Side-chain recognition between a minibinder and a DUF427 domain-containing protein

The starting design is a 64-residue minibinder that lays two helices across a largely loop-built surface of its target, a DUF427 domain-containing protein.

Target sequence: MPQRIPPQPGQESVWDYPRPPRLEPVSKRIQIIFNGQTIADTTAGYRVLETSHPPVYYLPPADIQMQYLQATTRGSFCEWKGNALYYHLSVGDKRVENVAWAYPTPTKNFQSIANYLAFYAQPMDACYVNSELVTPQPGEFYGGWITKDIVGPFKGTPGSWGW

Starting binder sequence: KMKFDQKTFDEALDFFFKVEKFFSEEIKKNKGNKKLARELKSMFMKFDHEFDTYLYENYLKDQQ

Computed backbone of the complex, before any changes:
């Protein structure tokens, strides 16, 4: 039976996060590795915190190897952030479709992340927050990055939301 | 801080995860009927969103 996990000192519960979502800058080092290449390495990111969801990190394009990313025609709508645009990632002979997204024209409260990219962690070789390996949130609808300082229980059923 | 109704909140979480499991299984059963699978997915996504609002308003925001 799933139960809310009370956070210990230094931990955060996803069930303590606000609604509407909060945007905050992060100074933690965020790295993404794909097909042996560092495609992102930054200390100038943001994270979005929303009730029930692990943090989603938004990374500045200046710290991303954007030559590996191709914008697509796929979009989605977030009630709070606006319209998202999706990207494919290709490095060498490896390609993953619709693996990253950005808000080119975000709503007022999210202007600081205009064109910043968020990534699904599951298709990457590795994602790191301050050198800690990220555990991807399960399922294609949930893009949260789980680290040891984040407690659930977490939403998502592996492989069930790709339809 | 103020007393939190942990037991009732944990029961609500249990309910959410049972609903998540039900929809996951129904969507899987109906892969061959794309319209029904899409409708089931849409129903769960609306429930997910509305239930978070309900939990926040009734159990969580008073803890902030």
């Amino acid at each position: 039976m799933p139960q809310r996990i009370p956070p210990q000192p230094g931990q955060e519960s996803v069930w303590d996060y606000p609604r509407p979502p909060r945007l905050e800058p992060v100074s933690k080092r965020i790295q993404i590795i794909f097909n042996g290449q560092t495609i992102a390495d930054t200390t100038a990111g943001y994270r979005v915190l929303e009730t029930s969801h692990p943090p989603v990190y938004y990374l500045p394009p200046a710290d991303i190897q954007m030559q590996y990313l191709q914008a697509t025609t796929r979009g989605s709508f977030c009630e709070w952030k606006g319209n998202a645009l999706y990207y494919h990632l290709s490095v060498g002979d490896k390609r993953v479709e619709n693996v990253a997204w950005a808000y080119p024209t975000p709503t007022k409260n999210f202007q600081s992340i205009a064109n910043y990219l968020a990534f699904y962690a599951q298709p990457m070789d590795a994602c790191y927050v301050n050198s800690e390996l990220v555990t991807p949130q399960p399922g294609e609808f949930y893009g949260g990055w789980i680290t040891k300082d984040i407690v659930g229980p977490f939403k998502g059923t592996p492989g069930s939301w790709g339809w | 801080k103020m007393k939190f109704d942990q037991k009732t909140f944990d029961e609500a979480l249990d309910f959410f995860f049972k609903v998540e499991k039900f929809f996951s299984e129904e969507i899987k059963k109906n892969k061959g009927n794309k319209k029904l699978a899409r409708e089931l997915k849409s129903m769960f996504m609306k429930f997910d969103h509305e239930f978070d609002t309900y939990l926040y308003e009734n159990y969580l925001k008073d803890q902030q």

On the binder's first helix, Phe9, Leu13 and Phe17 cover a patch that includes target Pro2, Trp15, Pro153 and Phe154. The second helix makes more polar contacts: Asp48 and Asp52 pair with target Lys155, while His49 and Thr53 hydrogen-bond to target Arg19. All structures and binding changes here come from computation, not measurement. Each trial makes swaps in the template, the best binder so far.

Trial 1 puts methionine in place of Lys28 and leucine in place of Phe44. Together they sharply lower predicted affinity. Met28 settles against target Gly75, Ser76, Phe77 and Asn83, where lysine had no lasting partner, and Leu44 gives up a faint contact with target Tyr142. The binder shifts, and its Asp10 loses a hydrogen bond to the backbone of target Arg4. The new packing may come at the expense of the original fit.

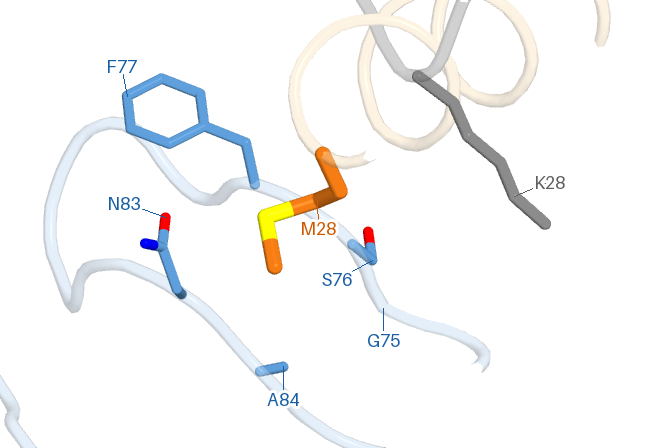
Methionine (orange) in place of Lys28 (gray), with the old binder laid onto the new pose, near target Ser76, Phe77 and Asn83 (blue). The close-ups each come from a single predicted structure, whose polar contacts are dashed; a bond that most other predictions lack is treated as absent in the text.

Trial 2 puts glutamate in place of both Gln6 and Gln63. In the model, this appears beneficial to binding. Gln6 only grazed target Arg4 and Gln63 had no regular partner, but both glutamates form salt bridges with that arginine. The added attraction plausibly outweighs repulsion between Glu63 and target Asp16, though neither swap is tested alone. This design becomes the template.

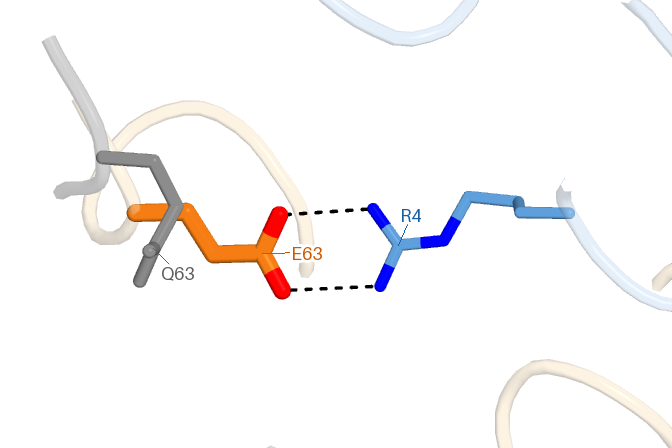
Glutamate in place of Gln63, beside target Arg4.

Trial 3 has phenylalanine in place of Tyr59 and leucine in place of Glu63. The pair leaves predicted binding about as strong as before, and the template stays. Neither ring at position 59 engages the target. Leu63 gives up the salt bridge to target Arg4 but also removes the like charge near target Asp16, so loss and relief may roughly cancel.

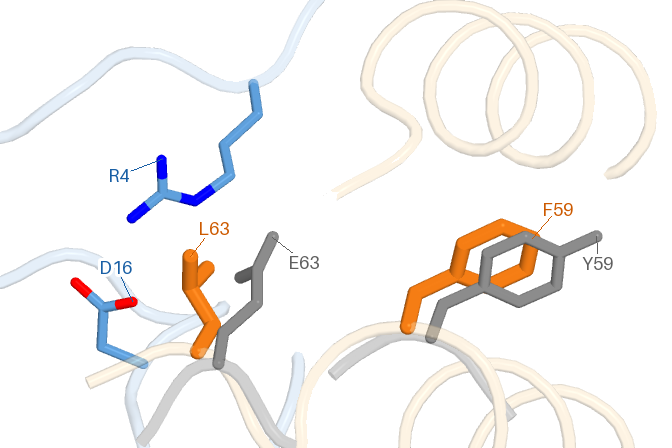
Leucine in place of Glu63 and phenylalanine in place of Tyr59, with target Arg4 and Asp16.

When trial 4 introduces tyrosine in place of Phe17 and alanine in place of Tyr56, predicted binding declines steeply. In the template, Phe17 nestles among target Pro2, Pro153, Phe154 and Lys155, and Tyr56 lies against target Pro18, Arg19 and Thr51. The variant cannot be placed reliably, so a poorly accommodated hydroxyl and a missing ring are only possible explanations.

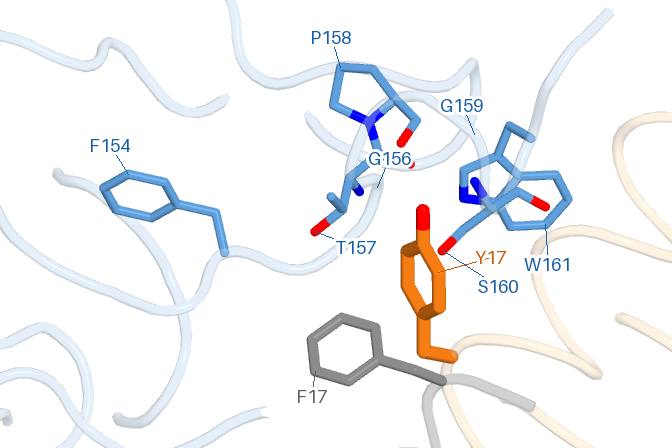
Tyrosine in place of Phe17, overlaid on the earlier pose near target Phe154, Gly156 and Trp161.

Trial 5 combines tyrosine in place of Phe9, glutamine in place of Glu20 and phenylalanine in place of His49. The affinity prediction is a large decline from the template, with no dependable binding geometry. Phenylalanine cannot reproduce the histidine side chain's hydrogen bonds to target Arg19 and Glu79. The other swaps may also disturb contacts with target Trp15, Gly156 and Trp161.

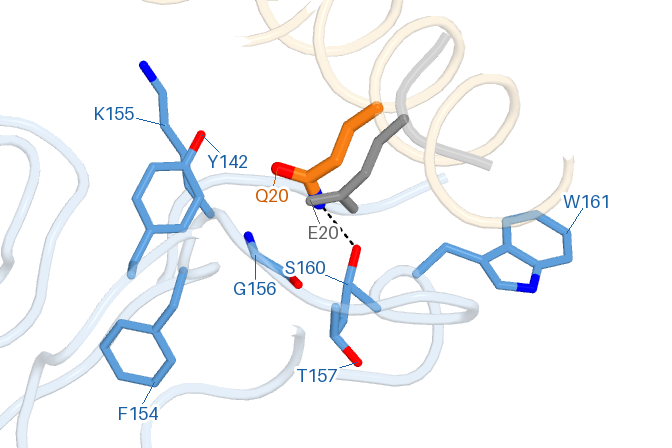
Glutamine in place of Glu20, near target Tyr142, Gly156 and Trp161.

Trial 6 puts isoleucine in place of Asp14 and glycine in place of Glu20. The effect is lower computed affinity. Ile14 keeps contact with target Pro2 but not Met1, and Gly20 loses the hydrogen bonds to target Trp161 and the Gly156 backbone. Glycine also tends to loosen a helix, which could add to the cost.

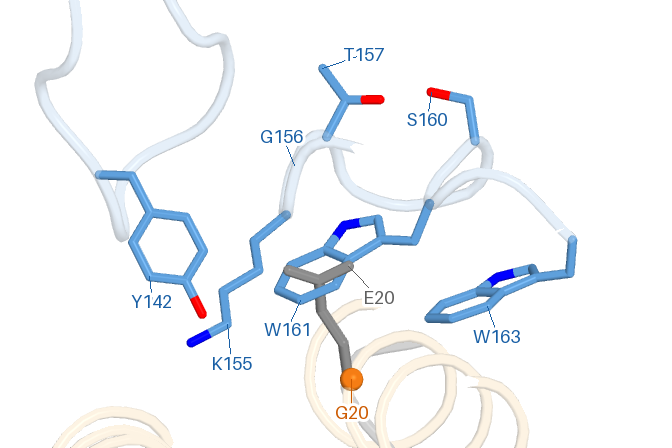
Glycine in place of Glu20, near target Gly156, Trp161 and Trp163.

In trial 7, methionine in place of Asp14 and tryptophan in place of Phe44 appear detrimental to modelled binding. Met14 meets the same partners as the aspartate. Trp44 keeps target Phe141 but loses Trp161, and binder Asp48 parts from target Tyr142, which now bonds to binder Glu20. The bulkier ring may be rearranging this corner unfavorably.

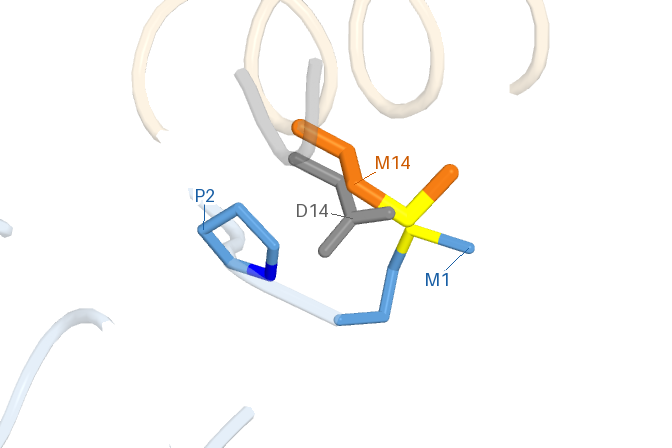
Methionine in place of Asp14, beside target Met1 and Pro2.

Trial 8 has methionine in place of Phe4, histidine in place of Glu6 and isoleucine in place of Phe9. These render the binder neither clearly stronger nor weaker in the prediction, and none is kept. Phe4 was marginal to the interface. His6 holds target Arg4 by a hydrogen bond instead of a salt bridge, and Ile9 stays against Arg4 while losing target Trp15. This end of the helix seems to have some latitude.

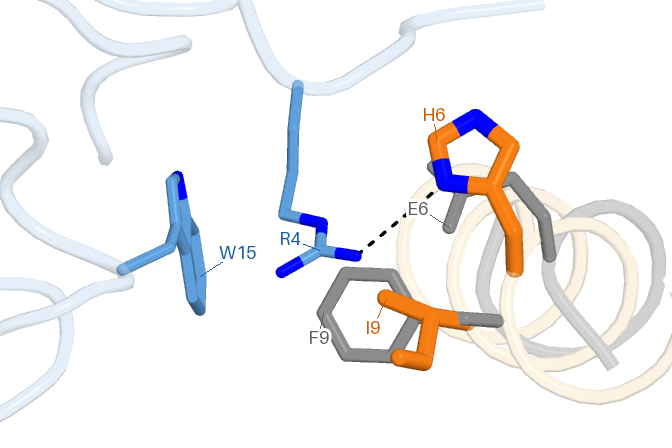
Isoleucine in place of Phe9 and histidine in place of Glu6, with target Arg4 and Trp15.

When trial 9 introduces glutamate in place of Phe4, asparagine in place of Asp10 and aspartate in place of Thr53, predicted binding improves. Glu4 has no persistent partner, and Asn10 rests against target Met1 and Gln3 without the former hydrogen bond to Gln3. Asp53 turns a hydrogen bond with target Arg19 into a salt bridge. Nearby, binder Tyr56 gains a bond to that arginine's backbone, and binder Leu55 reaches target Trp15. Charge pairing is a plausible contributor, but the credit belongs to the three swaps jointly, and all pass into the new template.

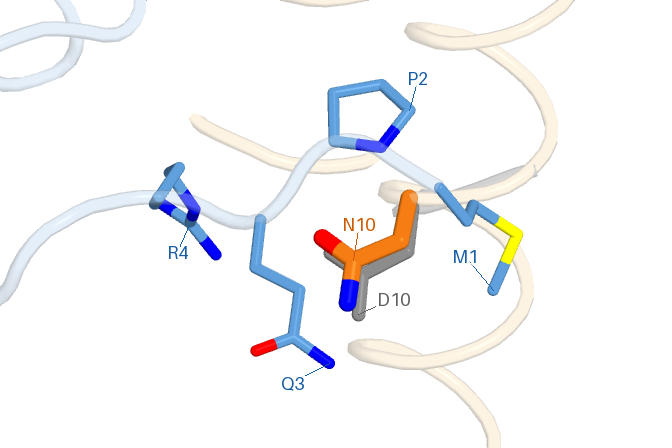
Asparagine in place of Asp10, near target Met1, Pro2, Gln3 and Arg4.

Trial 10 combines leucine in place of Asn10, alanine in place of Glu11 and threonine in place of Ile27. Expected affinity falls far below the template's, and the binder's position becomes uncertain. Of the old residues, only Asn10 had substantial contact, with target Met1 and Gln3. The contacts do not explain so large a loss.

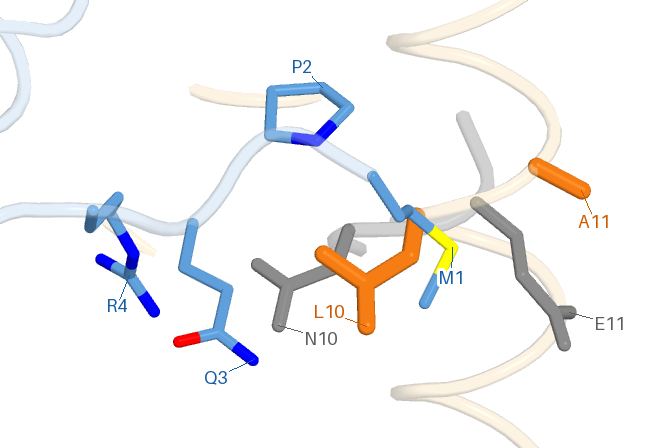
Leucine in place of Asn10 and alanine in place of Glu11, overlaid on the earlier pose near target Met1 and Gln3.

Trial 11 puts glutamine in place of Phe9, aspartate in place of Asn10 and tryptophan in place of Asp53. This greatly lowers predicted affinity and leaves no trustworthy pose. Earlier templates carried Asp10, so suspicion falls more on the loss of nonpolar packing against target Arg4 and Trp15, and on a bulky ring replacing the salt bridge to target Arg19.

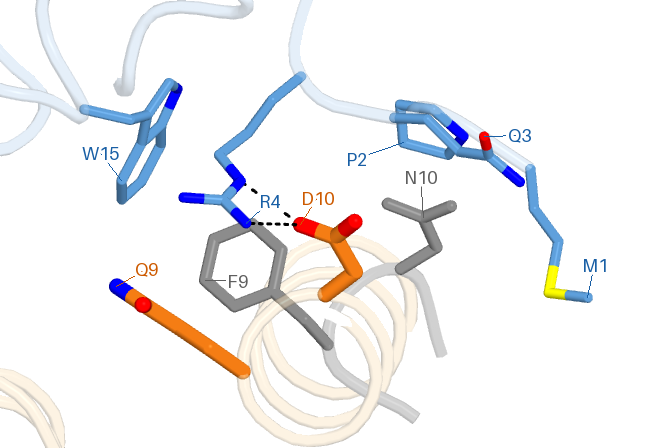
Aspartate in place of Asn10 and glutamine in place of Phe9, near target Gln3, Arg4 and Trp15.

In trial 12, asparagine in place of Phe16 and histidine in place of Asp48 appear highly detrimental to computed binding. Asn16 scarcely reaches target Lys155, against which the ring used to lie. His48 hydrogen-bonds to target His53 and Lys155, but the salt bridge and the bond to target Tyr142 are gone. Lysine has a nonpolar stem and a charged tip, and the original pair probably suits both.

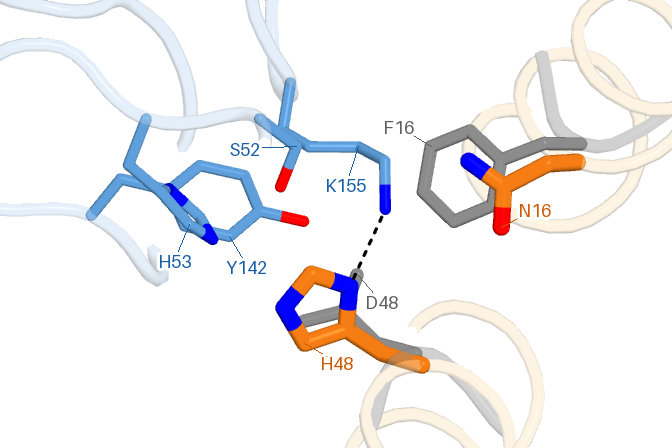
Histidine in place of Asp48 and asparagine in place of Phe16, with target His53, Tyr142 and Lys155.

Trial 13 has glycine in place of Phe17, aspartate in place of Glu20 and glutamate in place of Asp53. These are predicted to render the binder far less potent at binding. Glu53 preserves the salt bridge to target Arg19, which points toward the first helix. There Gly17 vacates the patch around target Pro153 and Phe154, and the shorter Asp20 no longer reaches the backbone of target Gly156.

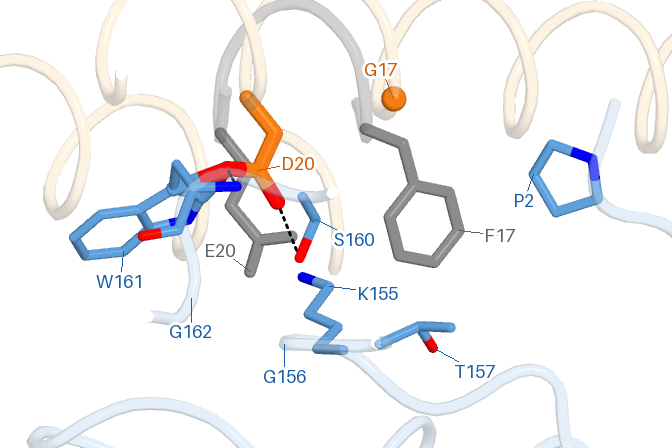
Aspartate in place of Glu20 and glycine in place of Phe17, near target Pro2, Lys155 and Gly156.

When trial 14 introduces glutamine in place of both Asp48 and Asp53, with histidine in place of Asp52, modelled binding declines severely. No reliable pose emerges. The aspartates supplied the salt bridges to target Arg19 and Lys155, and the result suggests that polar side chains cannot stand in for the cluster's negative charge.

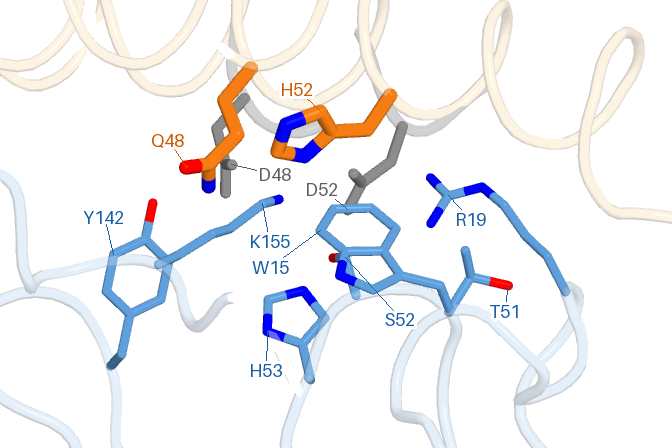
Histidine in place of Asp52 and glutamine in place of Asp48, overlaid on the earlier pose near target Arg19, Tyr142 and Lys155.

Trial 15 combines lysine in place of Phe9, tyrosine in place of Leu13 and glutamine in place of Phe17. The forecast for affinity is a steep drop, with the binder's placement unresolved. The old side chains formed a nonpolar stripe over target Pro2, Trp15, Pro153 and Phe154. More polar groups probably match it poorly, and Lys9 could also repel target Arg4.

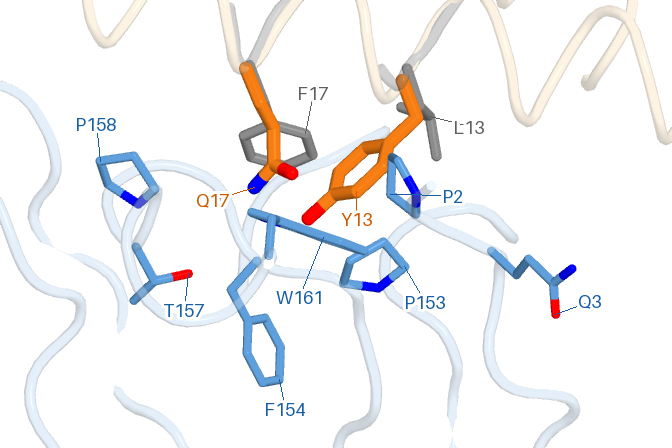
Glutamine in place of Phe17 and tyrosine in place of Leu13, overlaid on the earlier pose near target Pro2, Pro153 and Phe154.

Trial 16 puts tyrosine in place of Phe44 and arginine in place of His49. Predicted affinity is essentially unchanged, so the template stands. Tyr44 stays against target Phe141 and adds packing and a hydrogen bond with target Tyr142. Arg49 keeps the backbone bond to target Arg19 and exchanges histidine's side-chain hydrogen bonds for a salt bridge with target Glu79. The two arrangements seem to serve about equally well.

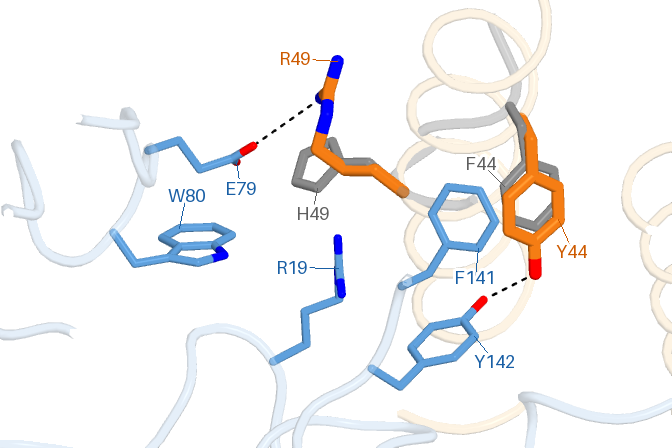
Tyrosine in place of Phe44 and arginine in place of His49, with target Arg19, Glu79, Phe141 and Tyr142.

In trial 17, valine in place of Asn10, leucine in place of Asp52 and lysine in place of Leu55 appear very damaging to predicted binding. The model finds no convincing pose. Leucine cannot replace the aspartate's salt bridges to target Arg19 and Lys155 or its hydrogen bonds to target Ser52 and His53. Altered packing at target Trp15, Met1 and Gln3 may also contribute.

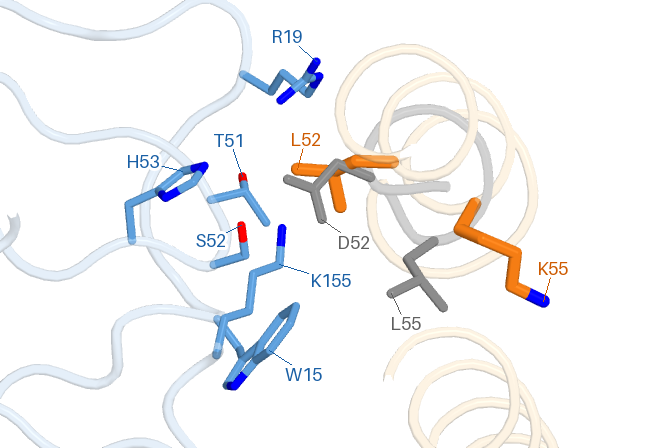
Leucine in place of Asp52 and lysine in place of Leu55, near target Trp15, Arg19 and Lys155.

Trial 18 has aspartate in place of Glu11, asparagine in place of Asp52 and tyrosine in place of Gln64. These render the binder much weaker in the prediction. Position 11 still only brushes target Met1, while Tyr64 loses a hydrogen bond to the backbone of target Asp16. Asn52 bonds to target Ser52 and the Thr51 backbone but forms no salt bridges. Because asparagine nearly matches aspartate in shape, lost charge is a likely cause, although it is not isolated here.

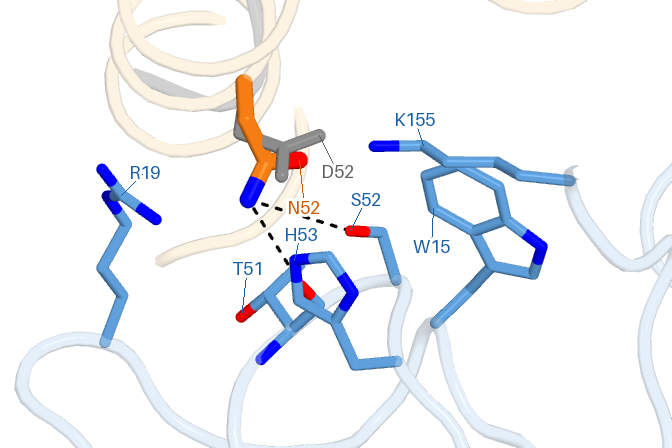
Asparagine in place of Asp52, near target Arg19, Thr51, Ser52 and Lys155.

The best design overall is the template from trial 9. It carries glutamate in place of Phe4, Gln6 and Gln63, asparagine in place of Asp10 and aspartate in place of Thr53. Its interface is confidently modelled, and it is predicted to bind far better than the starting design.

Final binder sequence: KMKEDEKTFNEALDFFFKVEKFFSEEIKKNKGNKKLARELKSMFMKFDHEFDDYLYENYLKDEQ

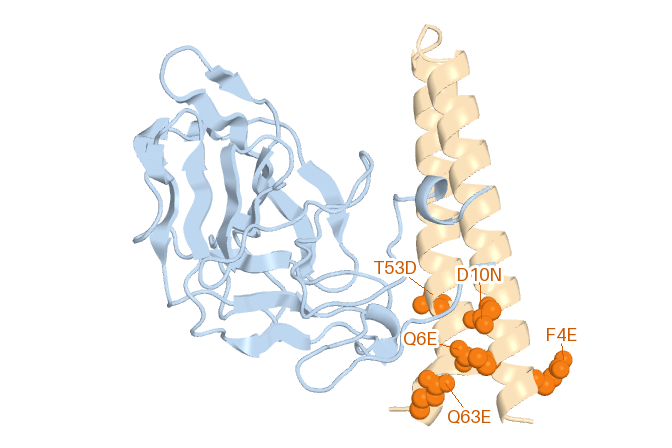
The final complex, with the target pale blue, the binder pale orange and the side chains that differ from the start as orange spheres.

The predictions favor a binder that meets this target's basic residues with acids. Asp48, Asp52 and Asp53 form a cluster facing target Lys155 and Arg19, with Asp52 bridging both. Glu6 and Glu63 pair with target Arg4, although either can be replaced at little predicted cost in the combinations tried. Position 49 seems to need a hydrogen-bond donor for target Glu79, such as histidine or arginine.

They also favor a nonpolar stripe on the first helix: phenylalanine or isoleucine at position 9, Leu13 and Phe17 over target Pro2 and Pro153, and Phe16 along target Lys155. Beside it, Glu20 has the length to reach the backbone of target Gly156, and phenylalanine or tyrosine at binder position 44 suits target Phe141. Since the swaps come in groups, these preferences remain inferences. The changes to avoid are those that neutralize the aspartate cluster, shorten Glu20, strip the rings from Phe16, Phe17 or Tyr56, or make the stripe polar, along with those that gain outlying contacts while shifting the whole binder.